# Tuning an antibody Fv against fructokinase

The target, a fructokinase sequence from Bacteroidota: MVNQQMTDELLRVASENPDGFTINVNTFQPVTHGWAVALLETQNCFGREGAMKVIDVALKKTAGIVGGWNNQGDYYFDAVLIVESESEATRLGIENEQIGIYEIHTNRYKDLLT

The starting antibody Fv: VH: EVQLVESGGGLIQPGGSLRLSCVVSGFTISDNFMSWIRQAPGKGLEWVSVILRSGNTIYADSVKGRFTISRDSSQNTLYLQMNSLRAEDTAVYYCARLRSSNNAWGQGTLVTVSS VL: DIQMTQSPSPLSASVGDRVTITCQASQDVFNLLNWYQQKPGKAPKLLIHDASKLEAGVPSRFSGSGSGTDFTFTISSLQPEDIATYYCQQMMSPQATFGGGTKVEIK

Here is the predicted structure of the unmutated complex.
């Protein structure tokens, strides 16, 4: 369920984390472990409108997990799958047409051939 | 139940055009990468083209500029428009949902390009 | 694109023999490699995904191994019904290219 309060809280988290974040919007707690794979459906989602869309997608498809990052003054959001297996994360990244996937607990980025 | 059914194959002269269709049931084509694979008589499998979930398309060099992959999500149907056909395009053409697991193939439709 | 080189082609063996087919990718595909069996007049059948994971209902005499660029497909004891052509396919790229195939025949 997406509401204005949840959107406001996500935007506040973004303002407090200018370098980026990965959180669960059901609890607003950080996600600290696993491979993060962004969904195709949330590509190029930024600003308040983007945040609302991403929360809706994440609640339906990624158990509420949302990632954010700042690019030149626009704060981008993604619905993010969290998986433990690198091979599963790679498959999901390819299926979501991602150029890469990210391992949270090691800060390791893996390029994909898309 | 997942089912892919190709149609539209036949005999055509070099330089001609043909459109293949693949009607899909059991899954939504726009949620998947959808591919055309061909196999010339007595030869191996050759990847031809893919349409991605985004709608972006990629082609084998041998068909680029002559073939166009497309889909109609309302009819759950994949297409391959083949123009400027050549003898070397003679093959059975398969429609496929290619995944690491749980992939699906149609039965194939024969295209013969002969003068 | 990623080129897949498959060997041997063809291969002749006797019933009961161990059969080994290799596949080499032109670049790293991790474990994202499928093996197919194709009998004449039929669409290919997926036997193994992710280099080593058997599809449901596939006999245990079939196995796969490898990662990166070098992969091996094995039939531990060849049966008459295993006469077919076998293909590898990489799944790392949306251009999911195939190896050239290995026709397995009984001597």
């Amino acid at each position: 369920m997406v509401n204005q309060q949840m959107t406001d809280e996500l935007l506040r988290v973004a303002s407090e984390n200018p370098d980026g974040f990965t959180i669960n919007v059901n609890t607003f707690q950080p996600v600290t472990h696993g491979w993060a794979v962004a969904l195709l459906e949330t590509q190029n989602c930024f600003g308040r409108e983007g945040a609302m869309k991403v929360i809706d997608v994440a609640l339906k498809k990624t158990a509420g997990i949302v990632g954010g990052w700042n690019n030149q003054g626009d704060y981008y959001f993604d619905a993010v799958l969290i998986v433990e297996s690198e091979s599963e994360a790679t498959r999901l990244g390819i299926e979501n047409e991602q150029i890469g996937i990210y391992e949270i607990h090691t800060n390791r980025y893996k390029d994909l051939l898309t | 139940e997942v089912q892919l059914v190709e149609s539209g194959g036949g005999l055509i002269q070099p330089g001609g055009s043909l459109r293949l269709s693949c009607v899909v049931s059991g899954f939504t084509i726009s949620d998947n990468f959808m591919s055309w694979i061909r196999q010339a008589p007595g030869k191996g499998l050759e990847w031809v083209s893919v349409i991605l979930r985004s709608g972006n398309t990629i082609y084998a060099d041998s068909v680029k500029g002559r073939f166009t992959i497309s889909r109609d999500s309302s009819q759950n149907t994949l297409y391959l428009q083949m123009n400027s056909l050549r003898a070397e395009d003679t093959a059975v053409y398969y429609c496929a949902r290619l995944r690491s697991s749980n992939n699906a193939w149609g039965q194939g439709t024969l295209v013969t390009v002969s003068s | 694109d990623i080129q897949m080189t498959q060997s041997p082609s063809p291969l002749s063996a006797s019933v009961g023999d161990r059969v080994t087919i290799t596949c080499q990718a032109s670049q790293d595909v991790f474990n994202l490699l499928n093996w197919y069996q194709q009998k004449p007049g039929k669409a290919p059948k997926l036997l193994i995904h992710d280099a080593s994971k058997l599809e449901a209902g596939v006999p245990s005499r079939f196995s796969g191994s490898g990662s990166g660029t070098d992969f091996t497909f094995t039939i531990s004891s060849l049966q008459p019904e295993d006469i077919a052509t076998y293909y590898c396919q990489q799944m790392m790229s949306p251009q999911a290219t195939f190896g050239g195939g290995t026709k397995v025949e009984i001597k």

The site centers on a target helix bearing S87, T90, R91 and I94, followed by loop residues E97 and Q98. L40 and the target's tail, L112 to T114, also contribute. Antibody residues are marked heavy or light, and numbering is sequential along each chain shown.

Every structure and outcome here is a computational prediction, with no assay behind it. Each round modifies the baseline, the best design so far.

Round 1. Problem: Light L32 rests on target T90, light M91 grazes I94, and light M92 lies against T90 and L113. What do light L32N, M91L and M92S do together? Solution: Predicted binding is greatly reduced, and the baseline stays. No reliable bound arrangement emerges. Making two hydrophobic contacts polar may be costly, though the substitutions cannot be judged separately.

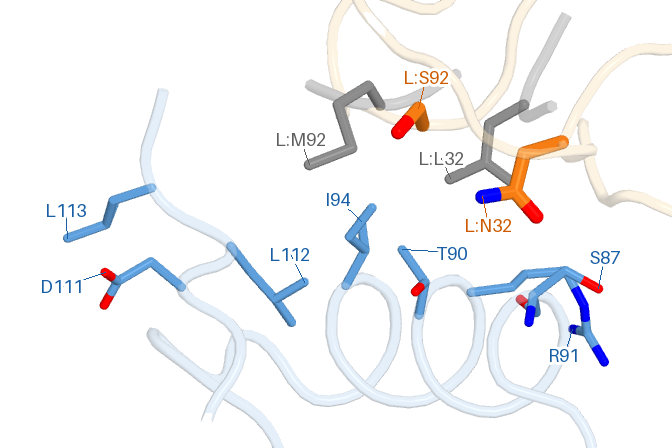
Light M92S and L32N, with old side chains gray, new ones orange, and target residues including T90 and L113 blue. Throughout, dashed lines are the polar contacts of just the one model drawn; a bond that most other predictions lack is treated as absent in the text.

Round 2. Problem: Heavy S100, in CDR-H3, touches and hydrogen-bonds to target R91. How does heavy S100N fare? Solution: The variant is far less likely to bind, by the model, and is dropped. Its placement is uncertain, but the longer asparagine may not fit where serine meets R91.

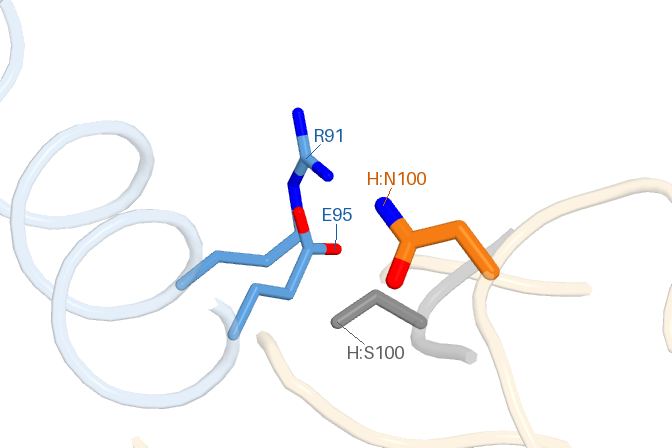
Heavy S100N beside target R91 and E95.

Round 3. Problem: Heavy L52 leans on target E97, heavy R99 brushes E95, and light F30 lies against K110. What follows from heavy L52A and R99Y with light F30W? Solution: The set is expected to reduce affinity sharply and is discarded. With no dependable complex to inspect, lost leucine packing and crowding by larger rings are only possibilities.

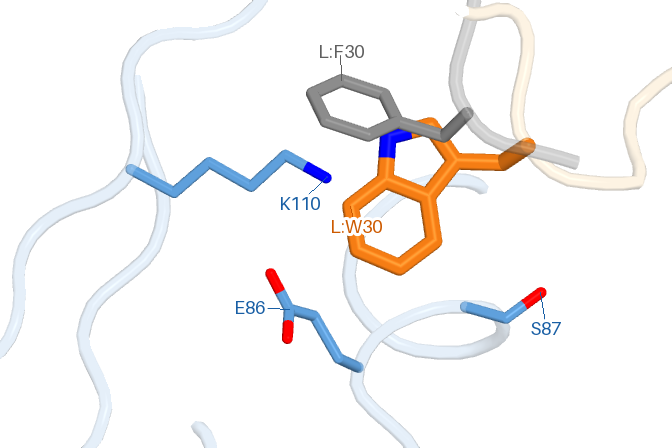
Light F30W with target E86, S87 and K110.

Round 4. Problem: In CDR-H2, heavy R53 touches target L40 and hydrogen-bonds to N96, E97 and the E95 backbone. Heavy S54 also bonds to E97, while heavy R99 grazes E95. What about heavy R53Y, S54N and R99S? Solution: This is computed to be strongly unfavorable, so the baseline holds. The model finds no convincing fit, perhaps because tyrosine cannot reproduce arginine's charge and hydrogen bonds at this acidic patch.

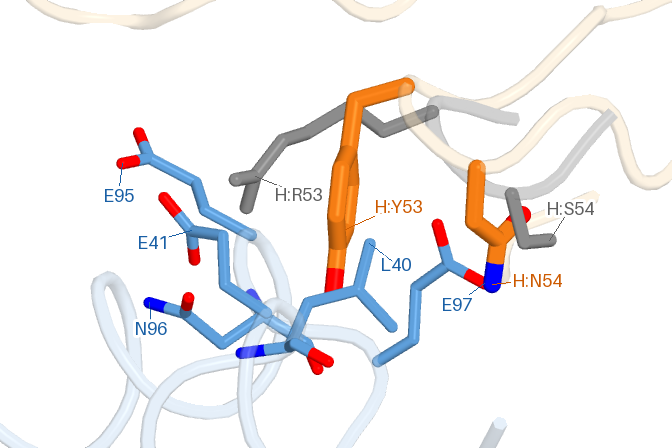
Heavy R53Y and S54N overlaid on the baseline pose, near target L40, E95 and E97.

Round 5. Problem: Light M92, in CDR-L3, presses against target T90 and L113. What does light M92A do alone? Solution: Predicted binding is improved, and this becomes the baseline. The alanine only skims I94 and L113, while light F30 gains contact with T90. A smaller side chain may let neighboring residues settle against the helix.

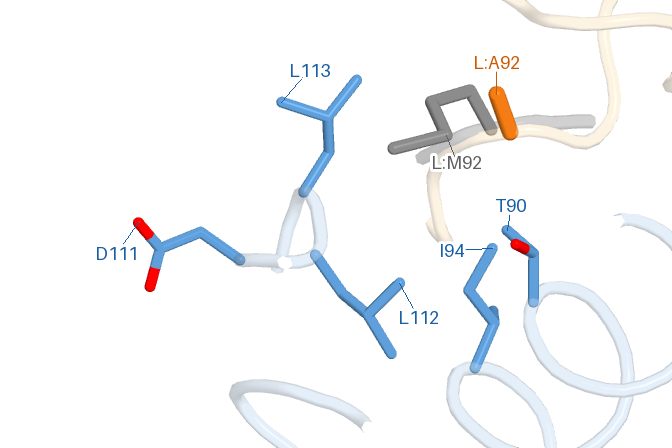
Light M92A among target T90, I94 and L113.

Round 6. Problem: Heavy R53 now adds a salt bridge with target E41 to its earlier contacts, heavy S54 holds E97, and light D50 has no consistent partner. How do heavy R53Y and S54A with light D50W compare? Solution: The variant is predicted to bind much more weakly and is set aside. It has no trustworthy pose. Removing both a positive charge and a hydroxyl near E97 is a plausible cause, though the tryptophan may contribute.

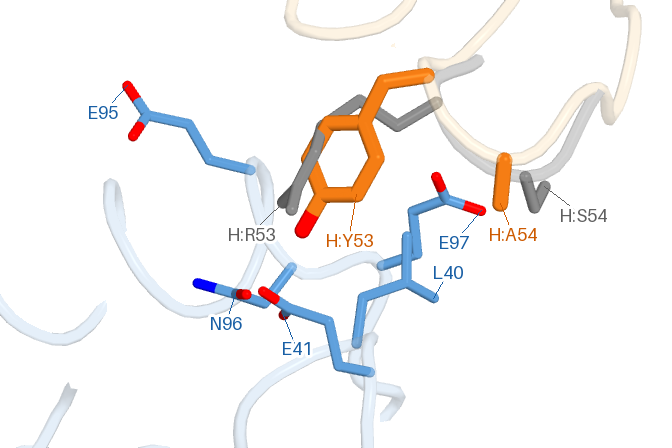
Heavy R53Y and S54A superimposed on the baseline pose, with target E41, N96 and E97.

Round 7. Problem: Heavy F33, in CDR-H1, covers target I94, E95 and E97. What happens with heavy F33H? Solution: Expected affinity falls steeply, so phenylalanine stays. The complex cannot be placed reliably. Histidine may give up packing without putting its polar atoms where they can compensate.

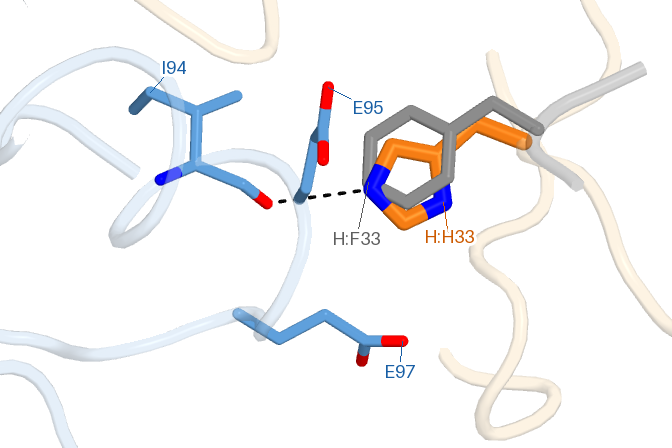
Heavy F33H next to target I94, E95 and E97.

Round 8. Problem: Heavy L52 and S54 both meet target E97, and light P94 touches T114. What is the effect of heavy L52N and S54E with light P94G? Solution: Binding is much less likely, by the model, and none is kept. No clear binding mode appears. The new glutamate could repel E97, and glycine could loosen CDR-L3.

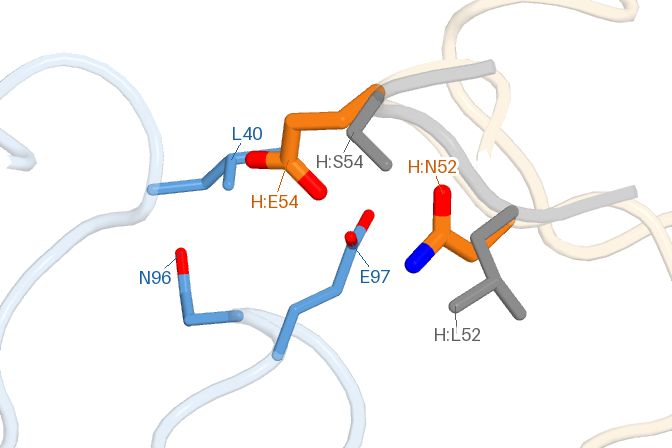
Heavy S54E and L52N laid onto the baseline pose, near target L40, N96 and E97.

Round 9. Problem: Heavy L52 sits against target E97. Does swapping in its isomer, heavy L52I, matter? Solution: Predicted binding is reduced, and leucine remains. Isoleucine still touches E97, heavy R53 gains a salt bridge to E97, and heavy R99 reaches I94, but light F30 leaves T90. These mixed changes do not clearly explain the result.

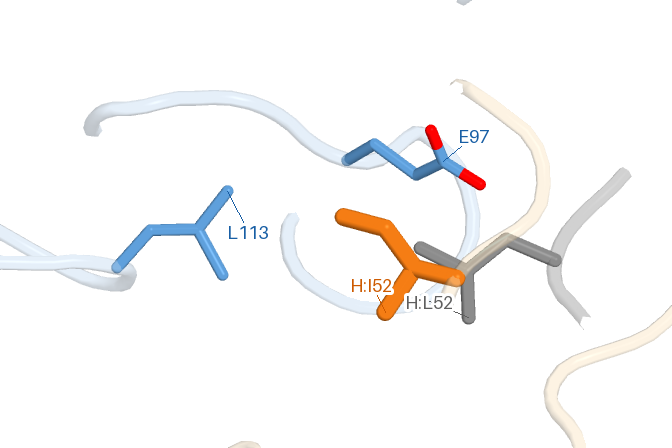
Heavy L52I with target E97 and L113.

Round 10. Problem: Heavy R53 spans target L40, E41 and E95 to E97, heavy S54 bonds to E97, and heavy N56 brushes it. What comes of heavy R53G, S54F and N56A? Solution: The trio is computed to be highly unfavorable, leaving the baseline in place. There is no credible structure to read, but stripping the polar side chains around E97 probably dismantles its hydrogen-bond network.

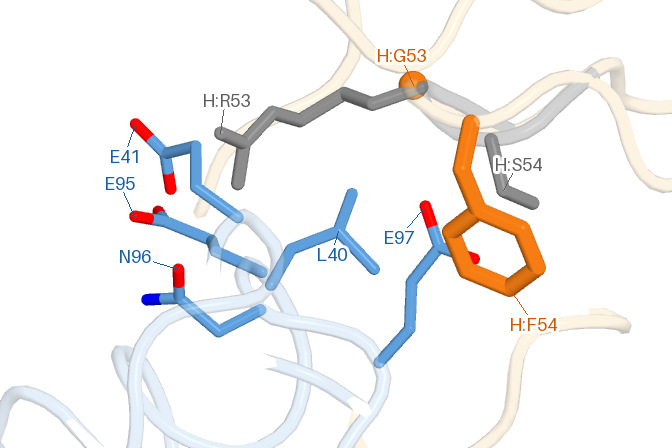
Heavy R53G and S54F overlaid on the baseline pose, beside target E41, E95 and E97.

Round 11. Problem: Light P94, in CDR-L3, rests on target T114. What does light P94Y change? Solution: It is expected to enhance affinity and joins the baseline. Tyrosine contacts I94, E97, L112 and L113 and hydrogen-bonds to the Q98 backbone, so it likely helps by bridging helix, loop and tail. Heavy R53 gains a salt bridge to E97 and heavy R99 meets I94, while heavy F33 loses E95 and light F30 loses K110.

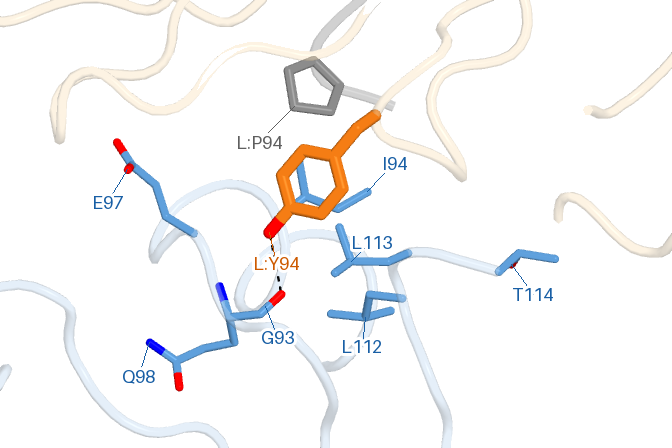
Light P94Y among target I94, E97, Q98, L112 and L113.

Round 12. Problem: Heavy F33 touches target I94 and E97, light N31 hydrogen-bonds to S87, and light Y94 reaches from I94 to the tail. How do heavy F33Q, light N31Q and light Y94H perform? Solution: The variant is predicted to bind more tightly, and all three carry forward. Heavy Q33 hydrogen-bonds to the I94 backbone and still touches E97, and light Q31 keeps the S87 bond. Light H94 retains tyrosine's contacts except L113 and adds a backbone-to-backbone bond with L112. Light S93 also bonds to the L112 backbone, light F30 regains K110, and heavy R53 lies against E97. The added hydrogen bonds may explain the gain, but no single substitution can be credited.

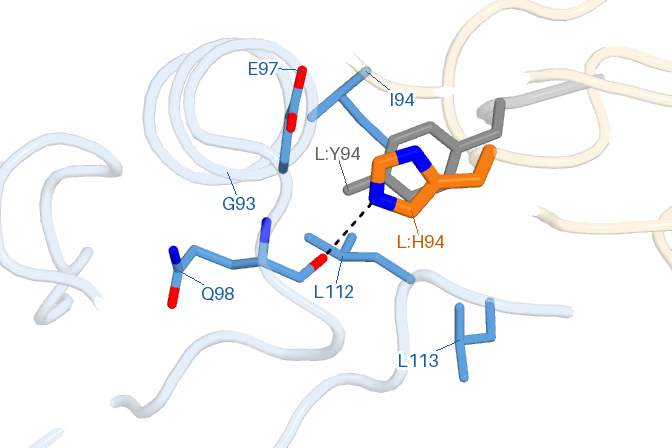
Light Y94H with target I94, E97, Q98 and L112.

Round 13. Problem: Heavy L52 touches target E97, heavy R53 engages L40, E95 and E97, and light S93 bonds to the L112 backbone. What do heavy L52P and R53T with light S93G bring? Solution: Predicted binding drops heavily, and the baseline stands. The pose is unresolved. Proline may distort CDR-H2, threonine cannot form a salt bridge, and glycine lacks serine's hydroxyl.

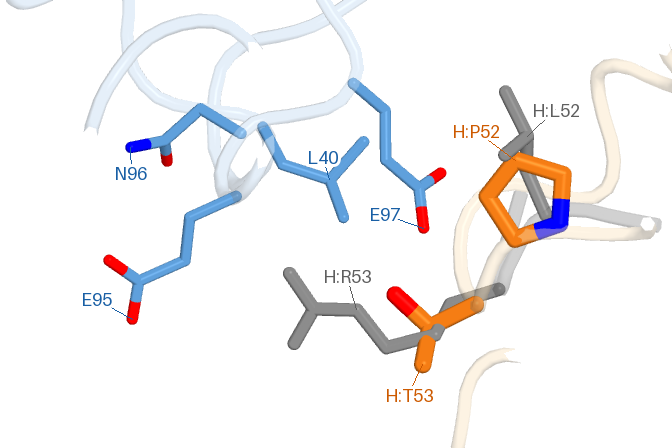
Heavy R53T and L52P superimposed on the baseline pose, near target L40, E95 and E97.

Round 14. Problem: Heavy N56 grazes target Q43, heavy I58 rests on L113, and light D50 forms a salt bridge with R91. What results from heavy N56A and I58V with light D50A? Solution: They are expected to reduce affinity greatly and are not adopted. Neither alanine holds a lasting contact, and valine scarcely reaches L113, although light L32 picks up R91. The lost charge pair and thinner packing may share the blame.

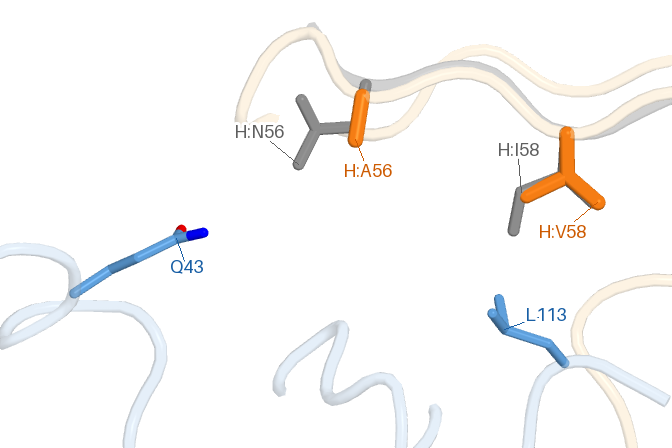
Heavy I58V and N56A with target Q43 and L113.

Round 15. Problem: Light Q31, in CDR-L1, hydrogen-bonds to target S87. How does light Q31I fare? Solution: It is computed to be very unfavorable, so glutamine stays. Isoleucine only brushes S87 and R91, and light F30 loses K110. The likely cost is that a hydrocarbon side chain cannot bond to the S87 hydroxyl.

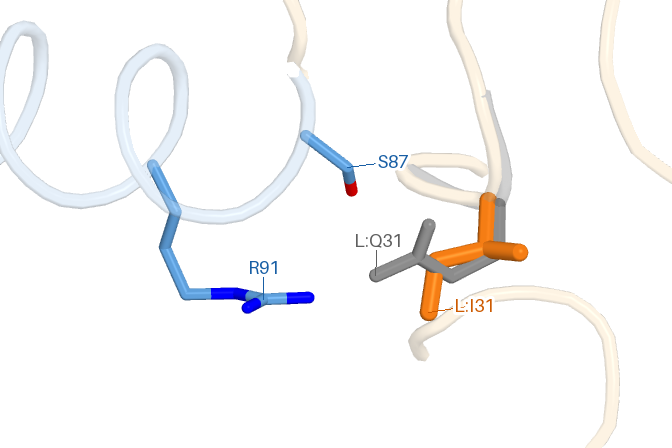
Light Q31I beside target S87 and R91.

The best design comes from round 12 and is predicted to bind far more tightly than the start. It carries heavy F33Q and light N31Q, M92A and P94H.

Its sequence: VH: EVQLVESGGGLIQPGGSLRLSCVVSGFTISDNQMSWIRQAPGKGLEWVSVILRSGNTIYADSVKGRFTISRDSSQNTLYLQMNSLRAEDTAVYYCARLRSSNNAWGQGTLVTVSS VL: DIQMTQSPSPLSASVGDRVTITCQASQDVFQLLNWYQQKPGKAPKLLIHDASKLEAGVPSRFSGSGSGTDFTFTISSLQPEDIATYYCQQMASHQATFGGGTKVEIK

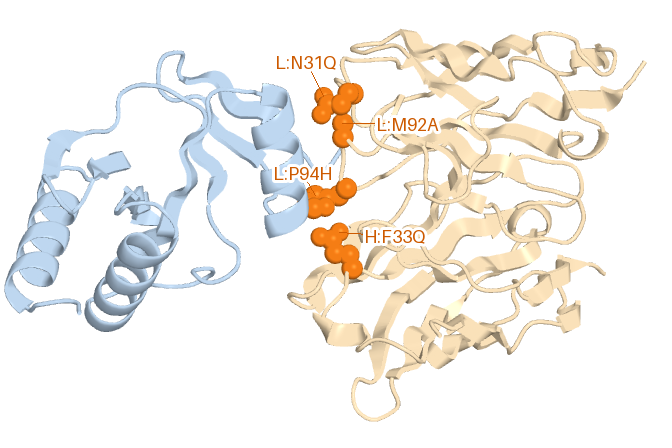
The whole final complex, with the target pale blue, the antibody pale orange, and side chains that differ from the start as orange spheres.

What does this target want from a binder? Around target E97, the predictions favor a positive charge at heavy R53, a small hydrogen-bonding side chain at heavy S54, and leucine over isoleucine at heavy 52. Along the helix, they favor an amide at light 31 for S87, an acid at light 50 for R91, and hydrophobic light F30 and L32 against T90. Heavy 33 accommodates phenylalanine or, in the combination tried, a glutamine that reaches the I94 backbone.

Toward the tail, they favor a small alanine at light 92, a hydrogen-bonding ring such as tyrosine or histidine at light 94, and the hydrophobic reach of heavy I58 to target L113. Single substitutions argue directly against heavy F33H, L52I and S100N and light Q31I. Replacing heavy R53, heavy S54 or light D50 also looks unwise in the model, though that evidence comes only from combined changes.